# Substitutions in a minibinder against a PadR family regulator

The target is a PadR family transcriptional regulator from Maribellus sediminis.

Target sequence: MSEVSKELMGASSIPLILSILKTGDTYGFEIMDKIKVLSQEKIIWKDGSLYPVLRKLEKAGLIKSYWKNEDNGGRLRRRRYYKIVDKGNKMLEKQKEEWAMMQSIFNELWNLQTFSTFRKLLMIG

Starting binder sequence: SDDDDGEEGEGLRRARMLIRMSEYGFEFEEFEREYRESGRDDPAIDALIAATRELFRAYARLLARQ

Predicted structure:
Amino acid sequence: MSEVSKELMGASSIPLILSILKTGDTYGFEIMDKIKVLSQEKIIWKDGSLYPVLRKLEKAGLIKSYWKNEDNGGRLRRRRYYKIVDKGNKMLEKQKEEWAMMQSIFNELWNLQTFSTFRKLLMIG
Amino acid sequence: SDDDDGEEGEGLRRARMLIRMSEYGFEFEEFEREYRESGRDDPAIDALIAATRELFRAYARLLARQ
Repeated sequence: MSEVSKELMGASSIPLILSILKTGDTYGFEIMDKIKVLSQEKIIWKDGSLYPVLRKLEKAGLIKSYWKNEDNGGRLRRRRYYKIVDKGNKMLEKQKEEWAMMQSIFNELWNLQTFSTFRKLLMIG
Repeated sequence: SDDDDGEEGEGLRRARMLIRMSEYGFEFEEFEREYRESGRDDPAIDALIAATRELFRAYARLLARQ
């Protein structure tokens, strides 16, 4: 089996994008920028990771897209915006309690000195 | 309003938590890499790594449920 971080990124991709779209309609570059900012630049998504997930979400009826004309310094630019719809909101609500339970367990483990103590023993050399 | 701000804030909070879990995964992987590069052979650390990996896998399965 592969790395933990790869498994987590794959499994979290749908709920992450839906959660970002709950903050407001937006376009692909801004979604990638929000992930970069929220992770303090530790997680960087690229076009090859993002757009397949967006297509899957739209096909499943969890989001929809629309084109918006924007005036950027005298040139009109069309951007494809994404919006979470009711089905996507219901999916997030249905699952949030289960996720929160596991997240709380991990938060408690990271706050205990057991893991950090073993890491410190490694660093001593 | 009746928690319209709550929906936007809830979305941000969930995104932040999902990302924090991924950051824990990166920190775990960094720890495992450092351990393997250290040349140490410590059964307690081996057991910690194995148990932690299984917890991450359980969480990933939970996320993948519809």

All structures and binding outcomes here are computed predictions, and none has been measured experimentally.

## M21F/R40G/L62Y

The mutant M21F/R40G/L62Y is a far poorer predicted binder than the starting design, which remains the running best. Originally, binder M21 in helix 1 rests against target Q103 and F106, loop residue R40 hydrogen-bonds to the backbone of target L121, and L62 in helix 2 meets target E98 and M102. The mutant cannot be placed reliably on the target, so no individual substitution can be blamed.

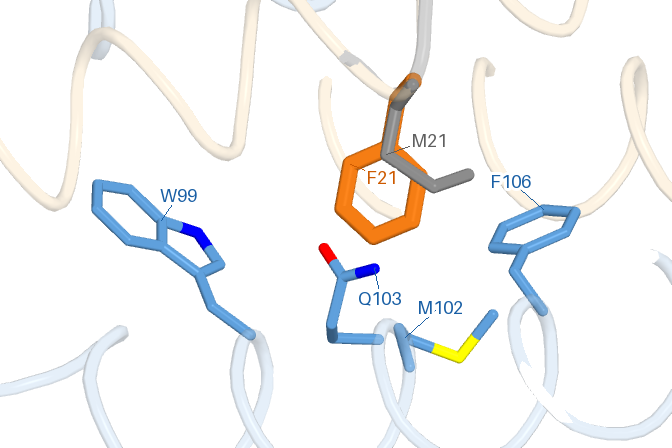
M21F beside target W99, M102, Q103 and F106, with the old side chain gray, the new one orange and target residues blue. The close-ups each come from a single predicted structure, whose polar contacts are dashed; a bond that most other predictions lack is treated as absent in the text.

## E7D/Y24R/L55A

E7D/Y24R/L55A is predicted to be damaging. Binder D7 gains a salt bridge to target K22, and A55 still touches target F106. In helix 1, R24 preserves the tyrosine's hydrogen bond to target N107 but not its packing against F106 and W110. Losing that aromatic contact is a plausible cause, though it is not isolated.

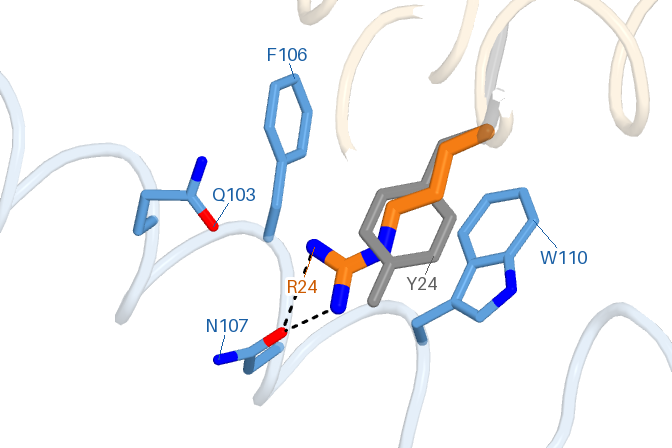
Y24R with target Q103, F106, N107 and W110.

## L48P

L48P is predicted to be tolerated, but brings no gain and is not kept. The leucine in helix 2 touches target F115 and F118, whereas proline reaches only F118. Although proline usually strains a helix, neither that nor the lost contact carries an evident net cost.

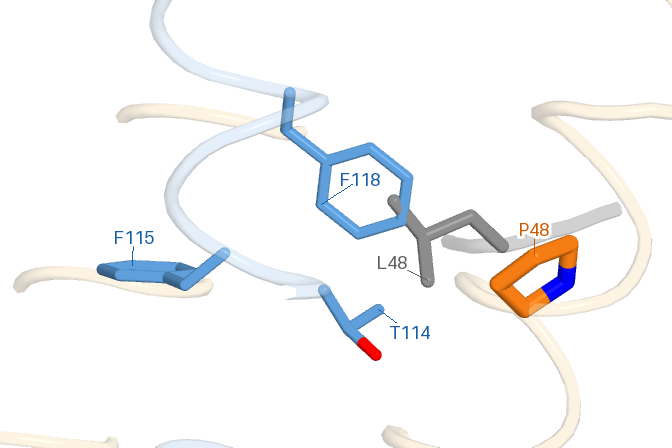
L48P near target T114, F115 and F118.

## G11T/E34W/Q66T

Together, G11T/E34W/Q66T are predicted to be severely damaging. In helix 1, T11 adds packing against target S19, K22 and T23, while W34 trades a salt bridge with target R119 for contact with L121 and L122. Terminal T66 retains contact with target M91. The lost charge pair may matter, as may the lost packing of binder L12 on target L38 and binder I45 on target F118.

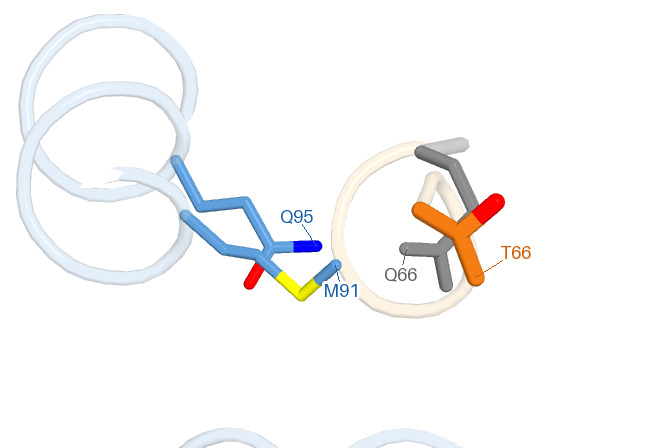
Q66T beside target M91 and Q95.

## Y59F

Y59F yields a much poorer predicted binder. The tyrosine in helix 2 lies against target L8, M102 and Q103 and hydrogen-bonds to Q103. Phenylalanine, lacking the hydroxyl, settles among target W99, M102 and F106, while binder F31 and L48 both lose contact with target F115. The hydroxyl may therefore help seat the ring, with effects reaching beyond a single hydrogen bond.

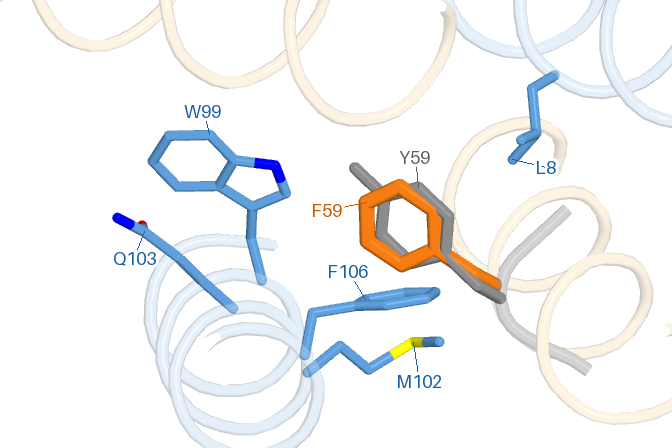
Y59F among target L8, W99, M102, Q103 and F106.

## M17N/F28N/L48A

M17N/F28N/L48A is predicted to be highly damaging. In the running best, binder M17 touches target Q103, binder F28 touches target V4 and F115, and binder L48 touches target F115 and F118. The mutant has no dependable modelled pose. Removing nonpolar surface from both helices at once is a likely explanation.

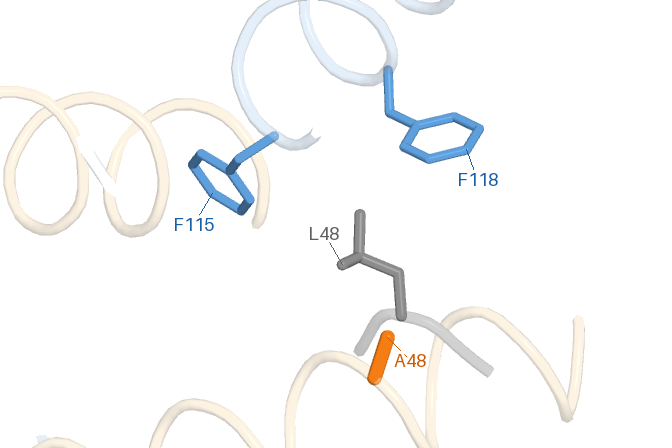
L48A, overlaid on the earlier design's pose, with target F115 and F118.

## L62Y

On its own, L62Y makes a poorer predicted binder. Near the end of helix 2, tyrosine keeps the contacts with target E98 and M102 and adds packing and a backbone hydrogen bond at W99. Elsewhere, binder R14 loses its salt bridge to target E93, and binder E27 its hydrogen bond to target W110. The larger ring may gain its local contacts at the expense of the overall fit.

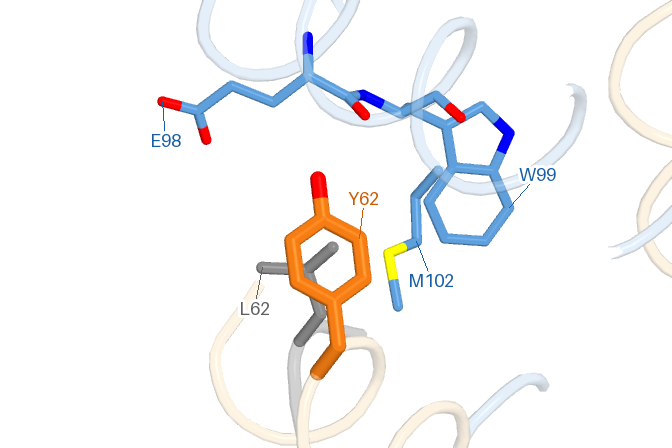
L62Y against target E98, W99 and M102.

## L55I

L55I is predicted to be tolerated, leaving the running best unchanged. Isoleucine in helix 2 retains contact with target F106 and also reaches L109. The hydrogen bonds from binder Y24 to target N107 and binder E27 to target W110 disappear, so either gains offset losses or these bonds contribute little.

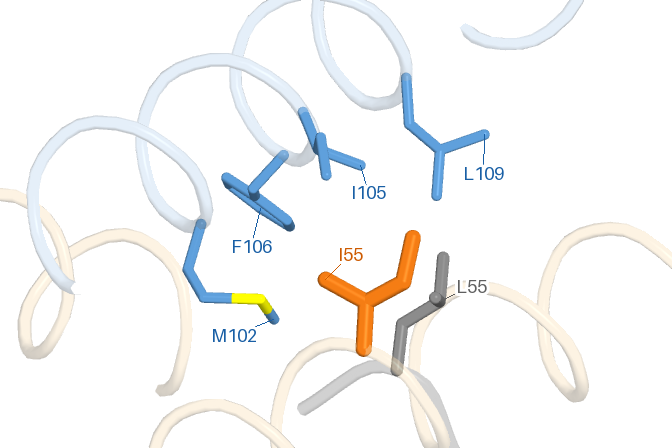
L55I with target M102, I105, F106 and L109.

## F28L

The substitution F28L is predicted to be damaging. From helix 1, phenylalanine spans target V4 and F115. Leucine instead contacts target W110, which binder F56 no longer touches. Hydrophobicity alone seems insufficient here, perhaps because the site needs the ring's reach and flat face.

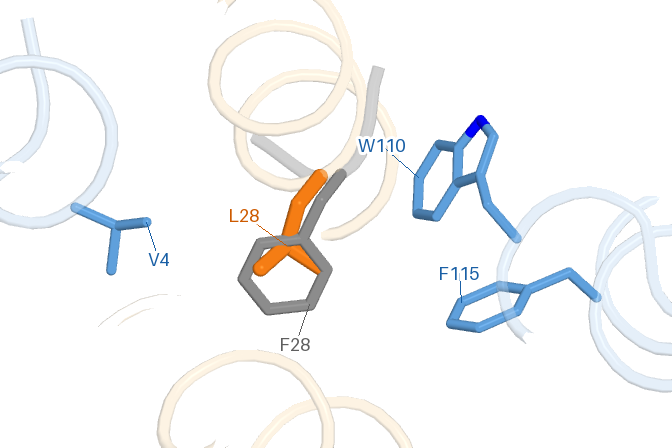
F28L among target V4, W110 and F115.

## R16M

A poorer predicted binder results from R16M. The arginine in helix 1 only grazes target L38, whereas methionine packs against it. That local gain does not explain the result, although binder Y24 losing contact with target W110 suggests a shift farther along the helix.

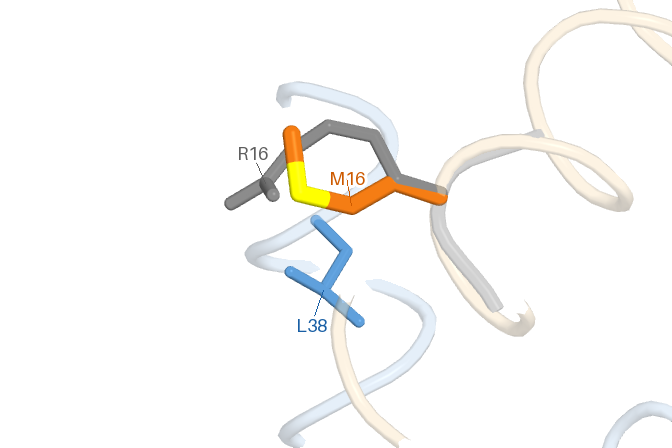
R16M beside target L38.

## E29L

E29L is predicted to be severely damaging. Despite the nearby negative charge of target E3, this helix 1 glutamate hydrogen-bonds to the backbone of target V4 and S5 and to the S5 side chain. It probably caps the start of the target's helix, where backbone amides lack partners. Leucine cannot do this, and no reliable bound arrangement emerges.

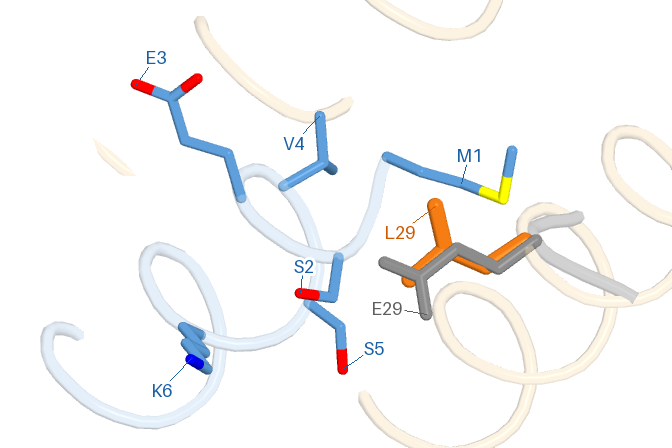
E29L with target residues M1 through K6.

## S22L

S22L is predicted to be advantageous, and this mutant becomes the running best. The serine in helix 1 scarcely reaches target L8, M9, S12 and I43, while leucine packs against them all. The likely benefit is that a larger, nonpolar side chain fills a mostly hydrophobic hollow.

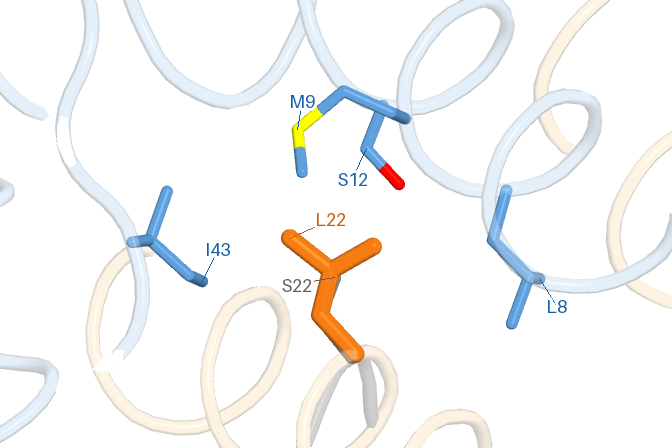
S22L among target L8, M9, S12 and I43.

## R14E/A15S/Y24D

Added to S22L, R14E/A15S/Y24D gives a far poorer predicted binder, with no trustworthy pose. Binder R14 forms a salt bridge with target E93, which glutamate could repel. Binder S15 brings a hydroxyl near target L16, I20 and L38, and binder D24 replaces a ring lying against target F106 and W110 with a charge. Any of these helix 1 substitutions could contribute.

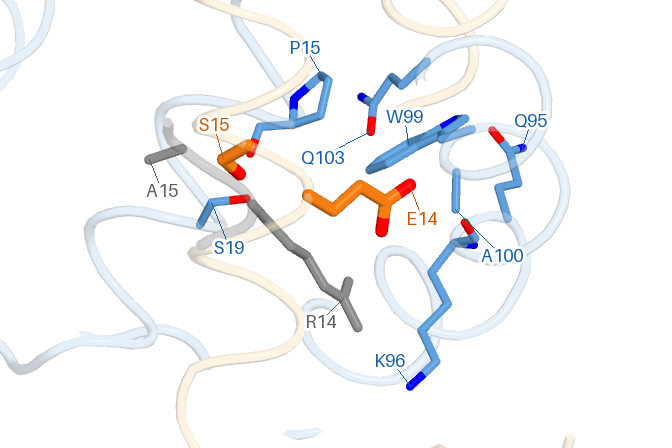
R14E and A15S, overlaid on the earlier design's pose, with target P15, S19, Q95, K96, W99, A100 and Q103.

## L12R

L12R is predicted to be tolerated, without benefit, and is not carried forward. The leucine in helix 1 contacts target L38, while arginine merely brushes target T23. This suggests that the leucine's packing contributes little.

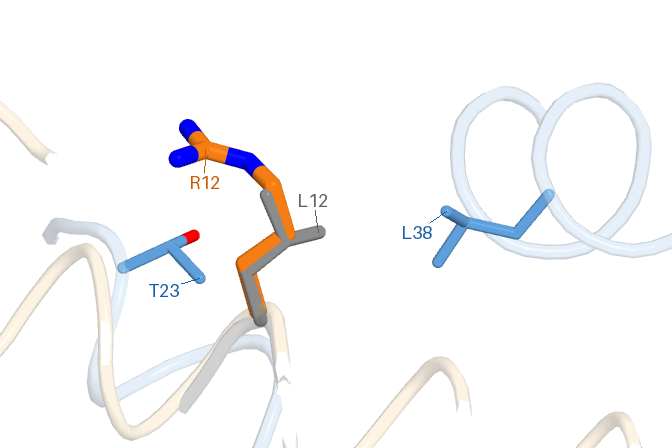
L12R near target T23 and L38.

## R65K

The R65K mutant is neither a better nor a poorer predicted binder, so arginine stays. In the binder's terminal loop, lysine keeps the backbone hydrogen bond to target Q95 and adds a salt bridge to E98. A charge pair on a potentially mobile chain end may be worth little.

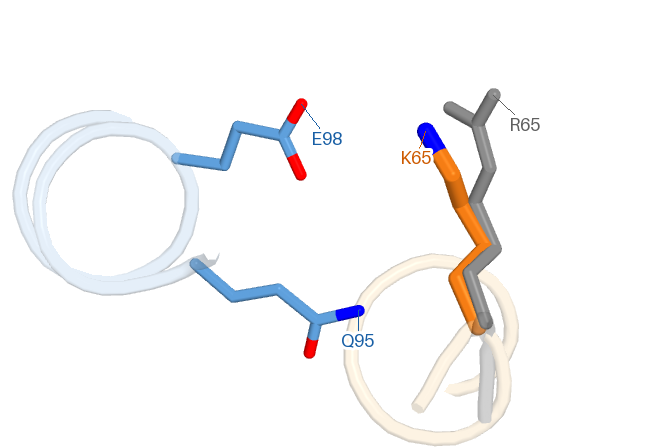
R65K beside target Q95 and E98.

## E8A/R14I/E23L

E8A/R14I/E23L is a better predicted binder and becomes the running best. All three positions lie in helix 1. A8 touches target T23, where glutamate had no consistent partner. I14 gives up the salt bridge to target E93 but escapes repulsion from K96, packing against S19, K96 and W99. L23 reaches target K42 and I43, whereas glutamate only skimmed L38 and S39.

Exchanging charges for nonpolar contact probably helps, though no single substitution can be credited. Binder Y59 also loses its hydrogen bond to target Q103, so that bond alone is unlikely to explain Y59F.

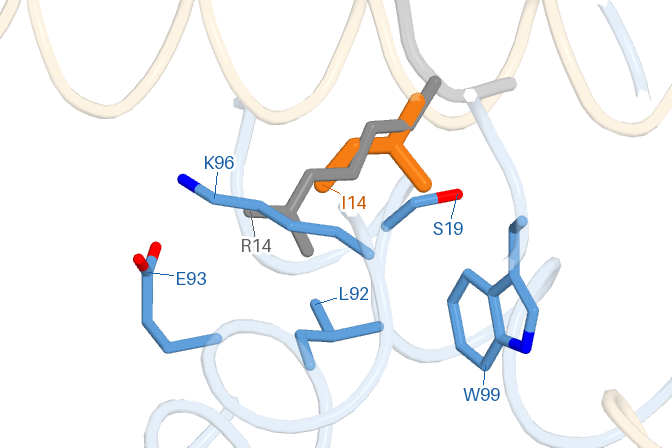
R14I with target S19, L92, E93, K96 and W99.

## E8A/R14I/S22L/E23L and the target's preferences

The best design overall carries E8A/R14I/S22L/E23L. It is a far better predicted binder than the starting design, and its interface is modelled with confidence.

Final sequence: SDDDDGEAGEGLRIARMLIRMLLYGFEFEEFEREYRESGRDDPAIDALIAATRELFRAYARLLARQ

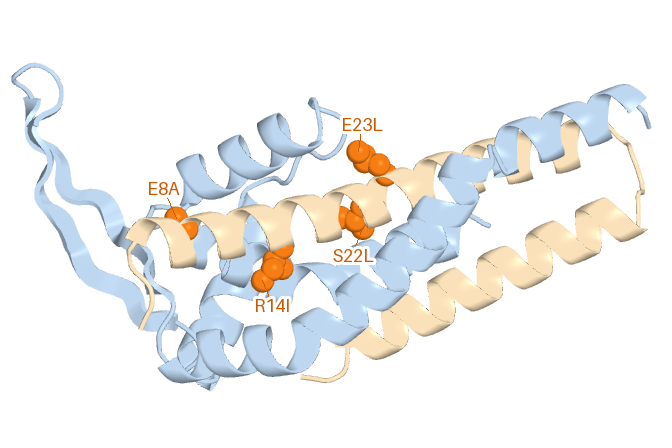
The final complex, with the target pale blue, the binder pale orange and the side chains that differ from the start as orange spheres.

The predictions favor nonpolar packing along binder helix 1. The clearest case is leucine at position 22, against target L8, M9 and I43, while binder A8, I14 and L23 are supported as a group. Single substitutions argue for keeping glutamate at 29 for hydrogen bonds to target S5, phenylalanine at 28 against target F115, and tyrosine at 59 beside target L8 and M102. An aromatic residue at 24, facing target F106 and W110, also appears favored, though only combined substitutions test it.

Binder positions 12, 48, 55 and 65 tolerate the single substitutions tried. The predictions disfavor tyrosine at 62, methionine at 16, and stripping several hydrophobic contacts together. Added bulk appears most useful where it fills a gap and leaves the surrounding fit intact.